# Fitting a helical minibinder to a Sel1 repeat protein

How should a small protein cover a surface where aromatic rings and aliphatic side chains lie among charged groups? Burying nonpolar surface is generally favorable, but polar groups stripped of water need new partners. That is the problem posed by this site on a bacterial Sel1 repeat family protein, approached here with a 65-residue, two-helix minibinder. All structures and binding changes described are computational predictions, not observations.

Target sequence: MEPDIDTLRAQAEQGDANAQYRLGGMYRDGTGVQQGYTEAVRWYRLAAEQGLAEAQFVLGGMYAFGGGVPQDAAEAVRWFRLAAEQGYARAQASLGLMYDTGEGVTQDDVQAHMWFNLVASRAAGRAREMAVEDRDLVARRMTAAQLAEAQRLAREWDEAHPPEP

Starting binder: MPKDLLKLLQYFPIFLEERKEELRRKEDRDDDDDDLDDLLDDASVFRFFKEMAKKVKEQYEKKRR

Predicted starting complex, target first:
């Protein structure tokens, strides 16, 4: 909802992370304000720095594609990782893809497999199927020792981040 | 590389479809308005990323190996 841009801005300026995220979206789209990607990034960063996983994911994407900031794959990886560690599935999939290709981070099959496996374990339907497919493609170029390590890392992550009741 | 960038977006529409299906199954939930707001935002973010990826692809093709 966009009840009042002045109210939303005041809340964002006072540090409300959700208000900051919404205001960033308004600048991205030019809703109620003149469109400005640089301004969108500023508000998204404030929300992302407060740990809002949605903001971390969107900011990561803005760095990946150069929206409002110069394109920077390494910075994209850093923000995607923060969201991925919170269990944000879109970020986990993105991080797996970046390790798979070596974009923004040193290519790493163990990490790629781990993140795709975590998406596969918690997602349903087509998202699970795609994650399984990507995980298995990575596995085809891994040794047995690498595969065992990736599976161990996924188990450790899962134990450290139990699903919310 | 443009293909690698587009690959980052391949999961997004699938998660969006799963969110829509989940919302259809949550008939008497107290937080339906928040779920709908999240869905609409996801769609807007996806459109934005598609536009940015298109621009990166166009700039890459303009350079012409």
């Amino acid at each position: 909802m966009e009840p009042d841009i002045d109210t939303l801005r005041a809340q964002a300026e006072q540090g409300d992370a959700n208000a900051q995220y919404r205001l960033g979206g308004m600048y991205r789209d030019g809703t109620g304000v003149q469109q400005g990607y640089t301004e969108a990034v500023r508000w998204y960063r404030l929300a992302a720095e407060q740990g809002l996983a949605e903001a971390q994911f969107v900011l990561g994407g803005m760095y990946a594609f150069g929206g409002g900031v110069p394109q920077d794959a390494a910075e994209a990886v850093r923000w995607f990782r923060l969201a991925a560690e919170q269990g944000y599935a879109r970020a986990q999939a993105s991080l797996g893809l970046m390790y798979d290709t070596g974009e923004g981070v040193t290519q790493d099959d163990v990490q790629a497999h781990m993140w795709f496996n975590l998406v596969a374990s918690r997602a349903a339907g087509r998202a699970r199927e795609m994650a399984v497919e990507d995980r298995d493609l990575v596995a085809r170029r891994m040794t047995a020792a690498q595969l065992a390590e990736a599976q161990r890392l996924a188990r450790e992550w899962d134990e450290a981040h139990p699903p919310e009741p | 590389m443009p293909k690698d960038l587009l690959k980052l977006l391949q999961y997004f529409p699938i998660f969006l479809e799963e969110r829509k299906e989940e919302l259809r199954r949550k008939e008497d939930r107290d937080d339906d308005d928040d779920d709908l707001d999240d869905l609409l935002d996801d769609a807007s973010v996806f459109r934005f990323f598609k536009e940015m990826a298109k621009k990166v692809k166009e700039q890459y093709e303009k350079k012409r190996r």

Each mutant is made from and compared with the working design, the best binder so far. Target residues are marked as such; all others belong to the binder.

## Methionine in place of Phe48, arginine in place of Gln59

In helix 2, Phe48 rests against target Arg28, Tyr37 and Met62, while Gln59 has no steady partner. Does this mutant bind more tightly or more loosely than the start?

More tightly, the prediction says, and both edits enter the working design. Met48 keeps the same neighbors, Arg59 grazes target Gln71, and Lys7 gains a salt bridge to target Asp134, though Ser44 loses its hydrogen bonds. Flexible methionine may fit better, but neither edit can be credited alone.

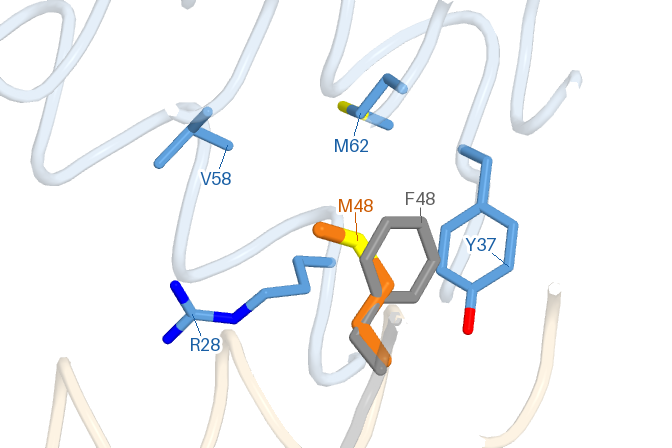
Methionine (orange) in place of Phe48 (gray), with target Arg28, Tyr37, Val58 and Met62 (blue). Here and below, any dashes link polar atoms that lie close in one sampled model; some don't hold up in repeat predictions, and the text doesn't count them.

## Tyrosine in place of Leu9, proline in place of Asp37

Leu9 in helix 1 touches target Phe65; Asp37 in helix 2 makes no lasting contact. Which binds more strongly, mutant or working design?

The working design is predicted to. Tyr9 loses hold of target Phe65, and Pro37 only brushes target Glu2. Lost packing, proline's tendency to disrupt helices, or both could be responsible.

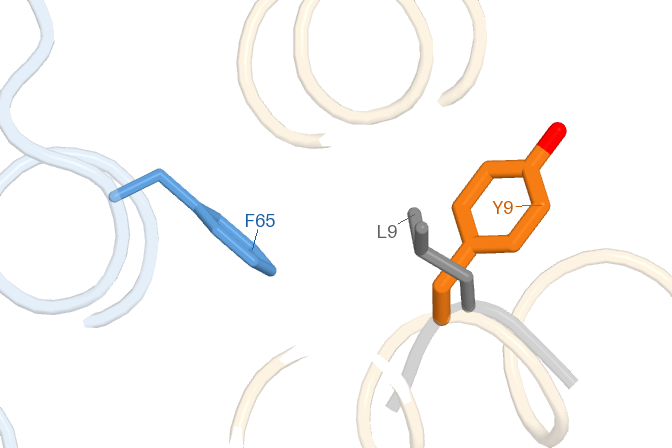
Tyrosine in place of Leu9, with target Phe65.

## Serine in place of Phe15, tyrosine in place of Asp41

Phe15 in helix 1 covers target Ala89, Arg90, Ala93 and Ala127. Asp41 in helix 2 hydrogen-bonds to target Tyr21 and pairs with target Arg28. Would these edits tighten or loosen the grip?

Loosen it greatly, by prediction, and the mutant cannot be placed reliably on the target. Removing a large nonpolar group and a salt bridge together plausibly explains this, though their shares are unknown.

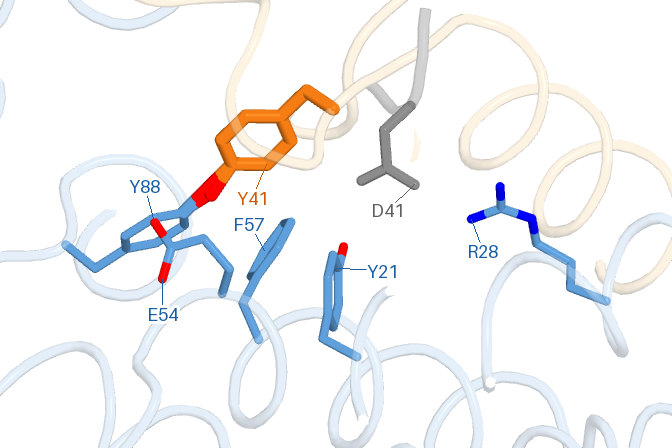
Tyrosine in place of Asp41, with target Tyr21, Arg28, Glu54, Phe57 and Tyr88.

## Methionine in place of Phe15

Here only the ring covering that alanine-rich target patch changes. Is binding tighter or looser?

Neither; computed binding is about the same, and Phe15 stays. Met15 still lies against target Ala89 and Arg90, suggesting that a sizable nonpolar side chain can serve without being aromatic.

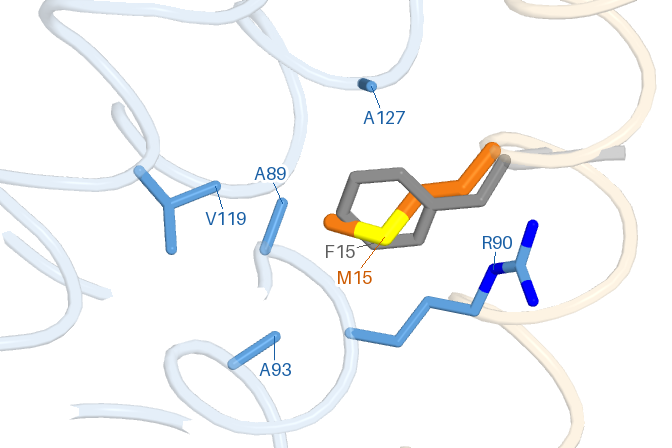
Methionine in place of Phe15, with target Ala89, Arg90, Ala93, Val119 and Ala127.

## Aspartate in place of Leu8, phenylalanine in place of Arg59

Leu8 in helix 1 nestles among target Phe65, Ser94 and Leu97, while Arg59 grazes target Gln71. How does the mutant rank against the working design?

Its predicted binding is weaker. Asp8 only skims target Ser94 and Leu97, and Phe59 finds no stable partner. A charge in a largely nonpolar hollow is the likelier cause, though the edits are not separated.

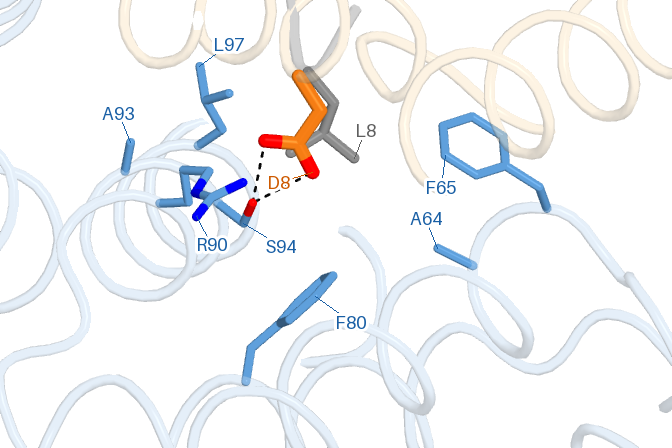
Aspartate in place of Leu8, with target residues including Phe65, Ser94 and Leu97.

## Phenylalanine in place of Tyr11, tyrosine in place of Asp42

Tyr11 in helix 1 lies against target Ala93 and Leu97, hydrogen-bonding to target Asp134 and the backbone of target Met130 and Ala131. Asp42 in helix 2 forms a salt bridge with target Arg90. Would the grip tighten or loosen?

It is expected to loosen sharply, and no trustworthy bound arrangement emerges. Phenylalanine lacks the hydrogen-bonding hydroxyl, and tyrosine may crowd target Arg90; either could contribute.

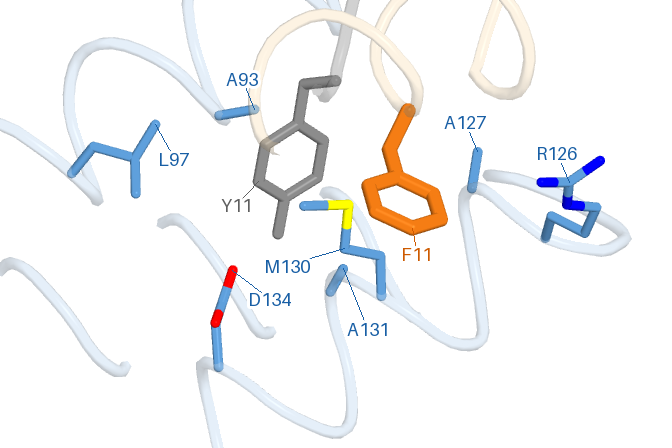
Phenylalanine in place of Tyr11, laid onto the earlier design's pose, with target residues including Met130, Ala131 and Asp134.

## Glutamine in place of Asp42

This edit neutralizes the salt-bridge partner of target Arg90. Does the mutant bind more tightly or more loosely?

More tightly, as modelled, so Gln42 joins the working design. It both hydrogen-bonds to target Arg90 and lies against it, although Lys7 loses its salt bridge. The longer, neutral amide may keep a polar link while costing less to remove from water.

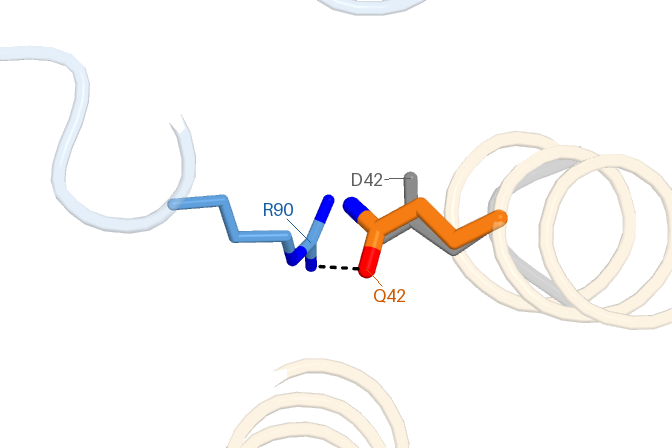
Glutamine in place of Asp42, with target Arg90.

## Glutamine in place of Glu18

Glu18 in helix 1 hydrogen-bonds to the backbone of target Ala127. Which binds more strongly, the design with the acid or the amide?

They look equivalent in the prediction, so Glu18 stays. Gln18 bonds to the backbone of target Ala124 instead, apparently an even trade.

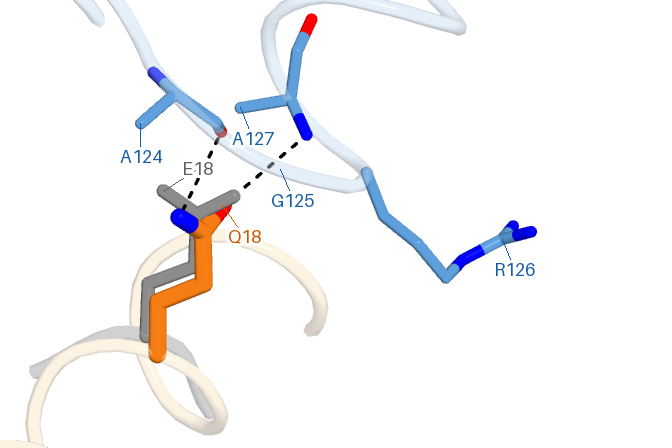
Glutamine in place of Glu18, with target Ala124, Gly125, Arg126 and Ala127.

## Leucine in place of Phe15, glycine in place of Met52

Phe15 now touches target Ala89, Arg90 and Ala127. Met52 in helix 2 spans target Tyr37, Met62, Phe65 and Gly67. What happens to the grip?

The modelled grip becomes far looser. Leu15 keeps the ring's partners, but Gly52 scarcely reaches target Phe65. Glycine removes packing and tends to destabilize helices, making it the stronger suspect, although leucine is not cleared.

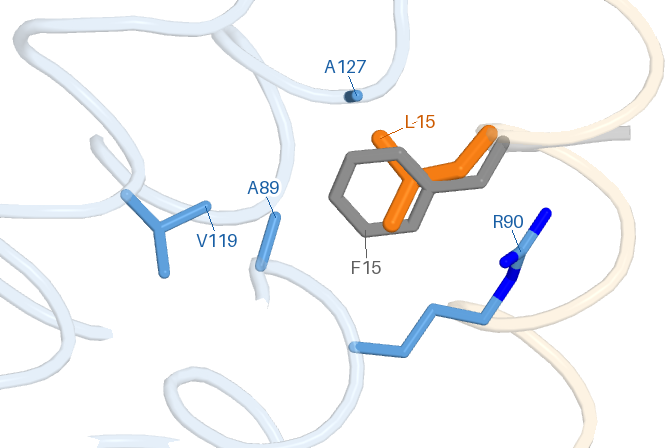
Leucine in place of Phe15, with target Ala89, Arg90, Val119 and Ala127.

## Arginine in place of Lys7

Lys7 in helix 1 leans on target Leu97. Does arginine make binding tighter or looser?

Neither; predicted affinity is similar, and Lys7 stays. Arg7 keeps that contact and adds salt bridges to target Asp100 and Asp134. Competition from water may leave those pairs little net value.

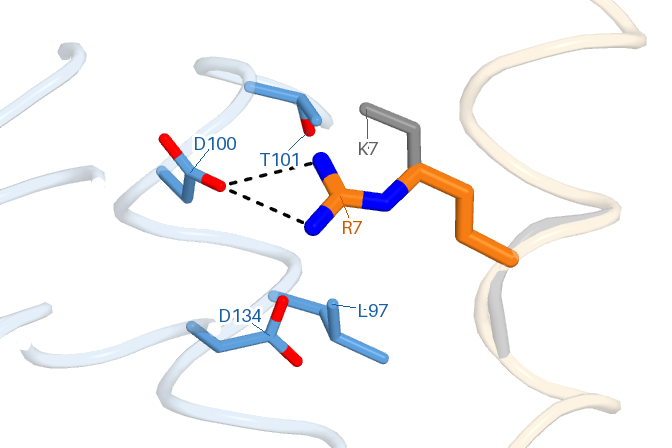
Arginine in place of Lys7, with target Leu97, Asp100, Thr101 and Asp134.

## Isoleucine in place of Leu8

Leu8 now contacts target Phe65, Phe80, Ser94, Leu97 and Met98. Which isomer gives stronger binding?

The two are computed to be about equal, so leucine remains. Ile8 retains target Phe65, Phe80 and Ser94, which seems to be enough packing for this hollow.

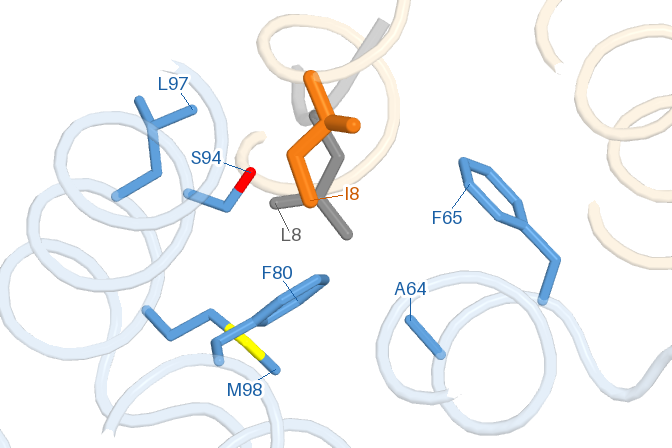
Isoleucine in place of Leu8, with target residues including Phe65, Phe80 and Ser94.

## Threonine in place of Asp4, lysine in place of Ser44

Asp4 in helix 1 touches target Thr101 and the like-charged target Glu103. Ser44 in helix 2 brushes target Arg28 and Asp29. Would these edits tighten or loosen the hold?

Likely neither, according to the prediction, and they are not kept. Thr4 removes the charge repulsion and hydrogen-bonds to target Thr101, while Lys44 remains marginal. The contacts do not explain why no gain follows.

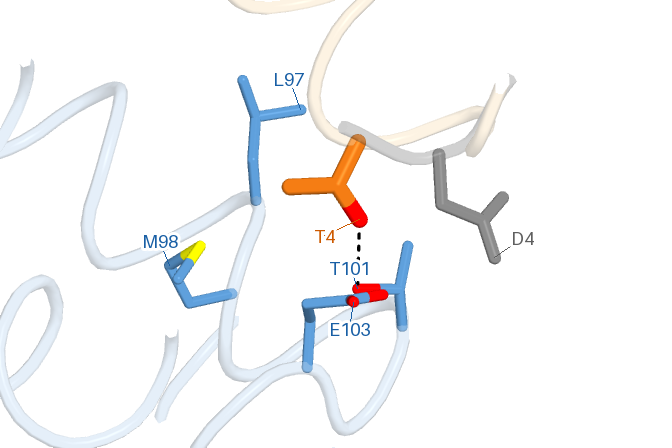
Threonine in place of Asp4, with target Leu97, Met98, Thr101 and Glu103.

## Arginine in place of Lys7, glutamate in place of Ile14

Lys7 meets target Leu97; farther along helix 1, Ile14 rests on target Arg126, Ala127 and Met130. Is this mutant a tighter or looser binder?

It is expected to bind about as well, leaving the working design unchanged. Arg7 again pairs with target Asp100 and Asp134, and Glu14 keeps isoleucine's neighbors. Position 14 may be exposed enough to tolerate charge, though opposing effects could cancel.

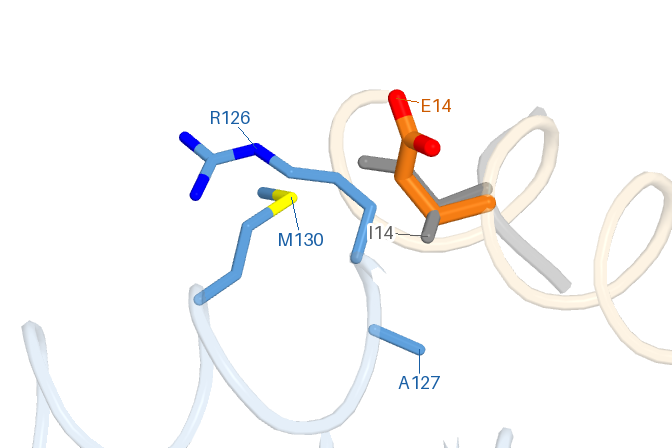
Glutamate in place of Ile14, with target Arg126, Ala127 and Met130.

## Asparagine in place of Phe15

An amide replaces the ring lying on target Ala89, Arg90 and Ala127. Which is stronger, mutant or working design?

The working design, by a wide predicted margin. Asn15 makes no steady contact, and Phe12 and Ile14 also lose packing. Since methionine is tolerated here, the likely requirement is nonpolar bulk.

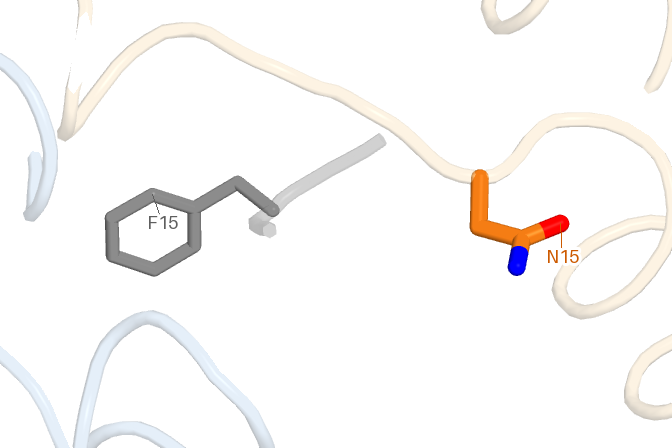
Asparagine in place of Phe15, with the old binder laid onto the new pose and no target residue close enough to draw.

## Leucine in place of Phe12, glutamate in place of Asp41

Phe12 in helix 1 sits against target Phe57 and Arg90, while Asp41 bonds to target Tyr21 and Arg28. Would the grip tighten or slacken?

Probably neither; modelled binding is comparable, and the edits are dropped. Both new residues keep the old partners, presumably because each preserves the original chemistry, nonpolar or acidic.

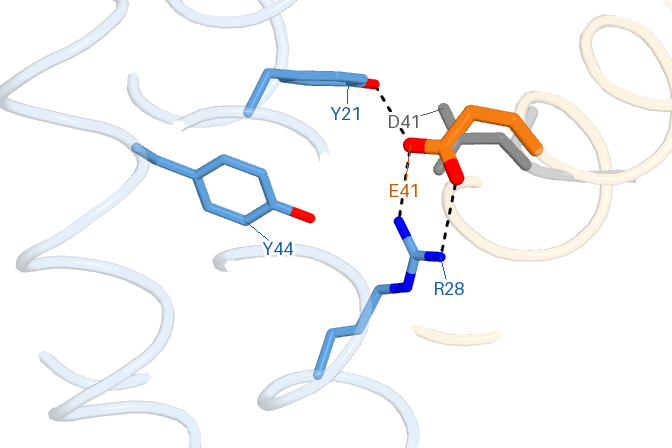
Glutamate in place of Asp41, with target Tyr21, Arg28 and Tyr44.

## Lysine in place of Ser44

Ser44, in light contact with target Arg28 and Asp29, now changes alone. Is binding tighter or looser?

Predicted binding is about level, so serine stays. Lys44 only skims the same pair, suggesting that this position contributes little.

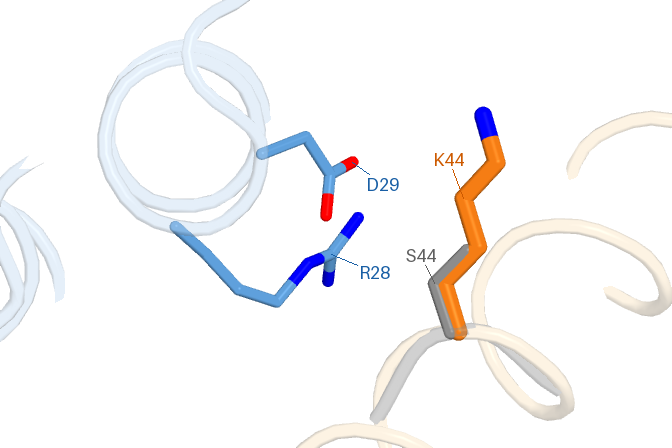
Lysine in place of Ser44, with target Arg28 and Asp29.

## What this target wants from a binder

The best design carries methionine in place of Phe48, arginine in place of Gln59 and glutamine in place of Asp42. It is predicted to bind far better than the start, with a confidently modelled interface.

Final binder: MPKDLLKLLQYFPIFLEERKEELRRKEDRDDDDDDLDDLLDQASVFRMFKEMAKKVKERYEKKRR

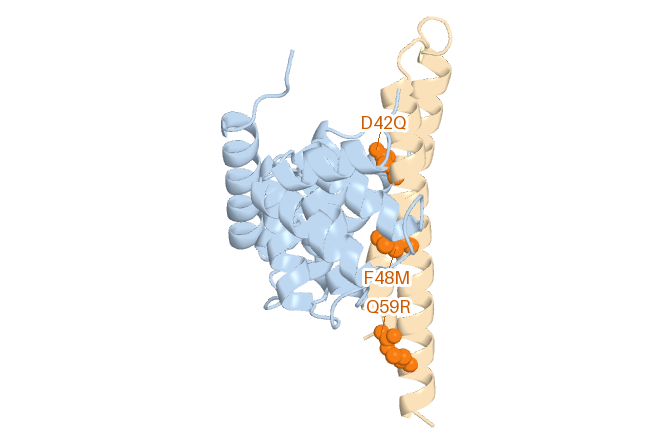
The final complex, with the target pale blue, the binder pale orange and side chains that differ from the start as orange spheres.

On helix 1, the predictions favor nonpolar anchors: leucine or isoleucine at position 8 beside target Phe65 and Phe80, phenylalanine or leucine at 12, and phenylalanine or methionine at 15. Tyr11 combines packing with hydrogen bonds and looks worth keeping, though it is never edited alone.

On helix 2, they favor Met48 and Met52 against target Tyr37 and Met62, alongside the unedited Val45 and Phe49. The polar links are an acid at 41, facing target Tyr21 and Arg28, and glutamine at 42, facing target Arg90.

The clearest thing to avoid is a small polar residue at 15. Paired edits also cast suspicion on aspartate at 8, glycine at 52, proline at 37 and tyrosine at 9, 41 or 42. The edits tried at 4, 7, 14, 18 and 44 leave predicted binding about the same, even when they add salt bridges, so the predictions favor preserving nonpolar packing over collecting more charge pairs.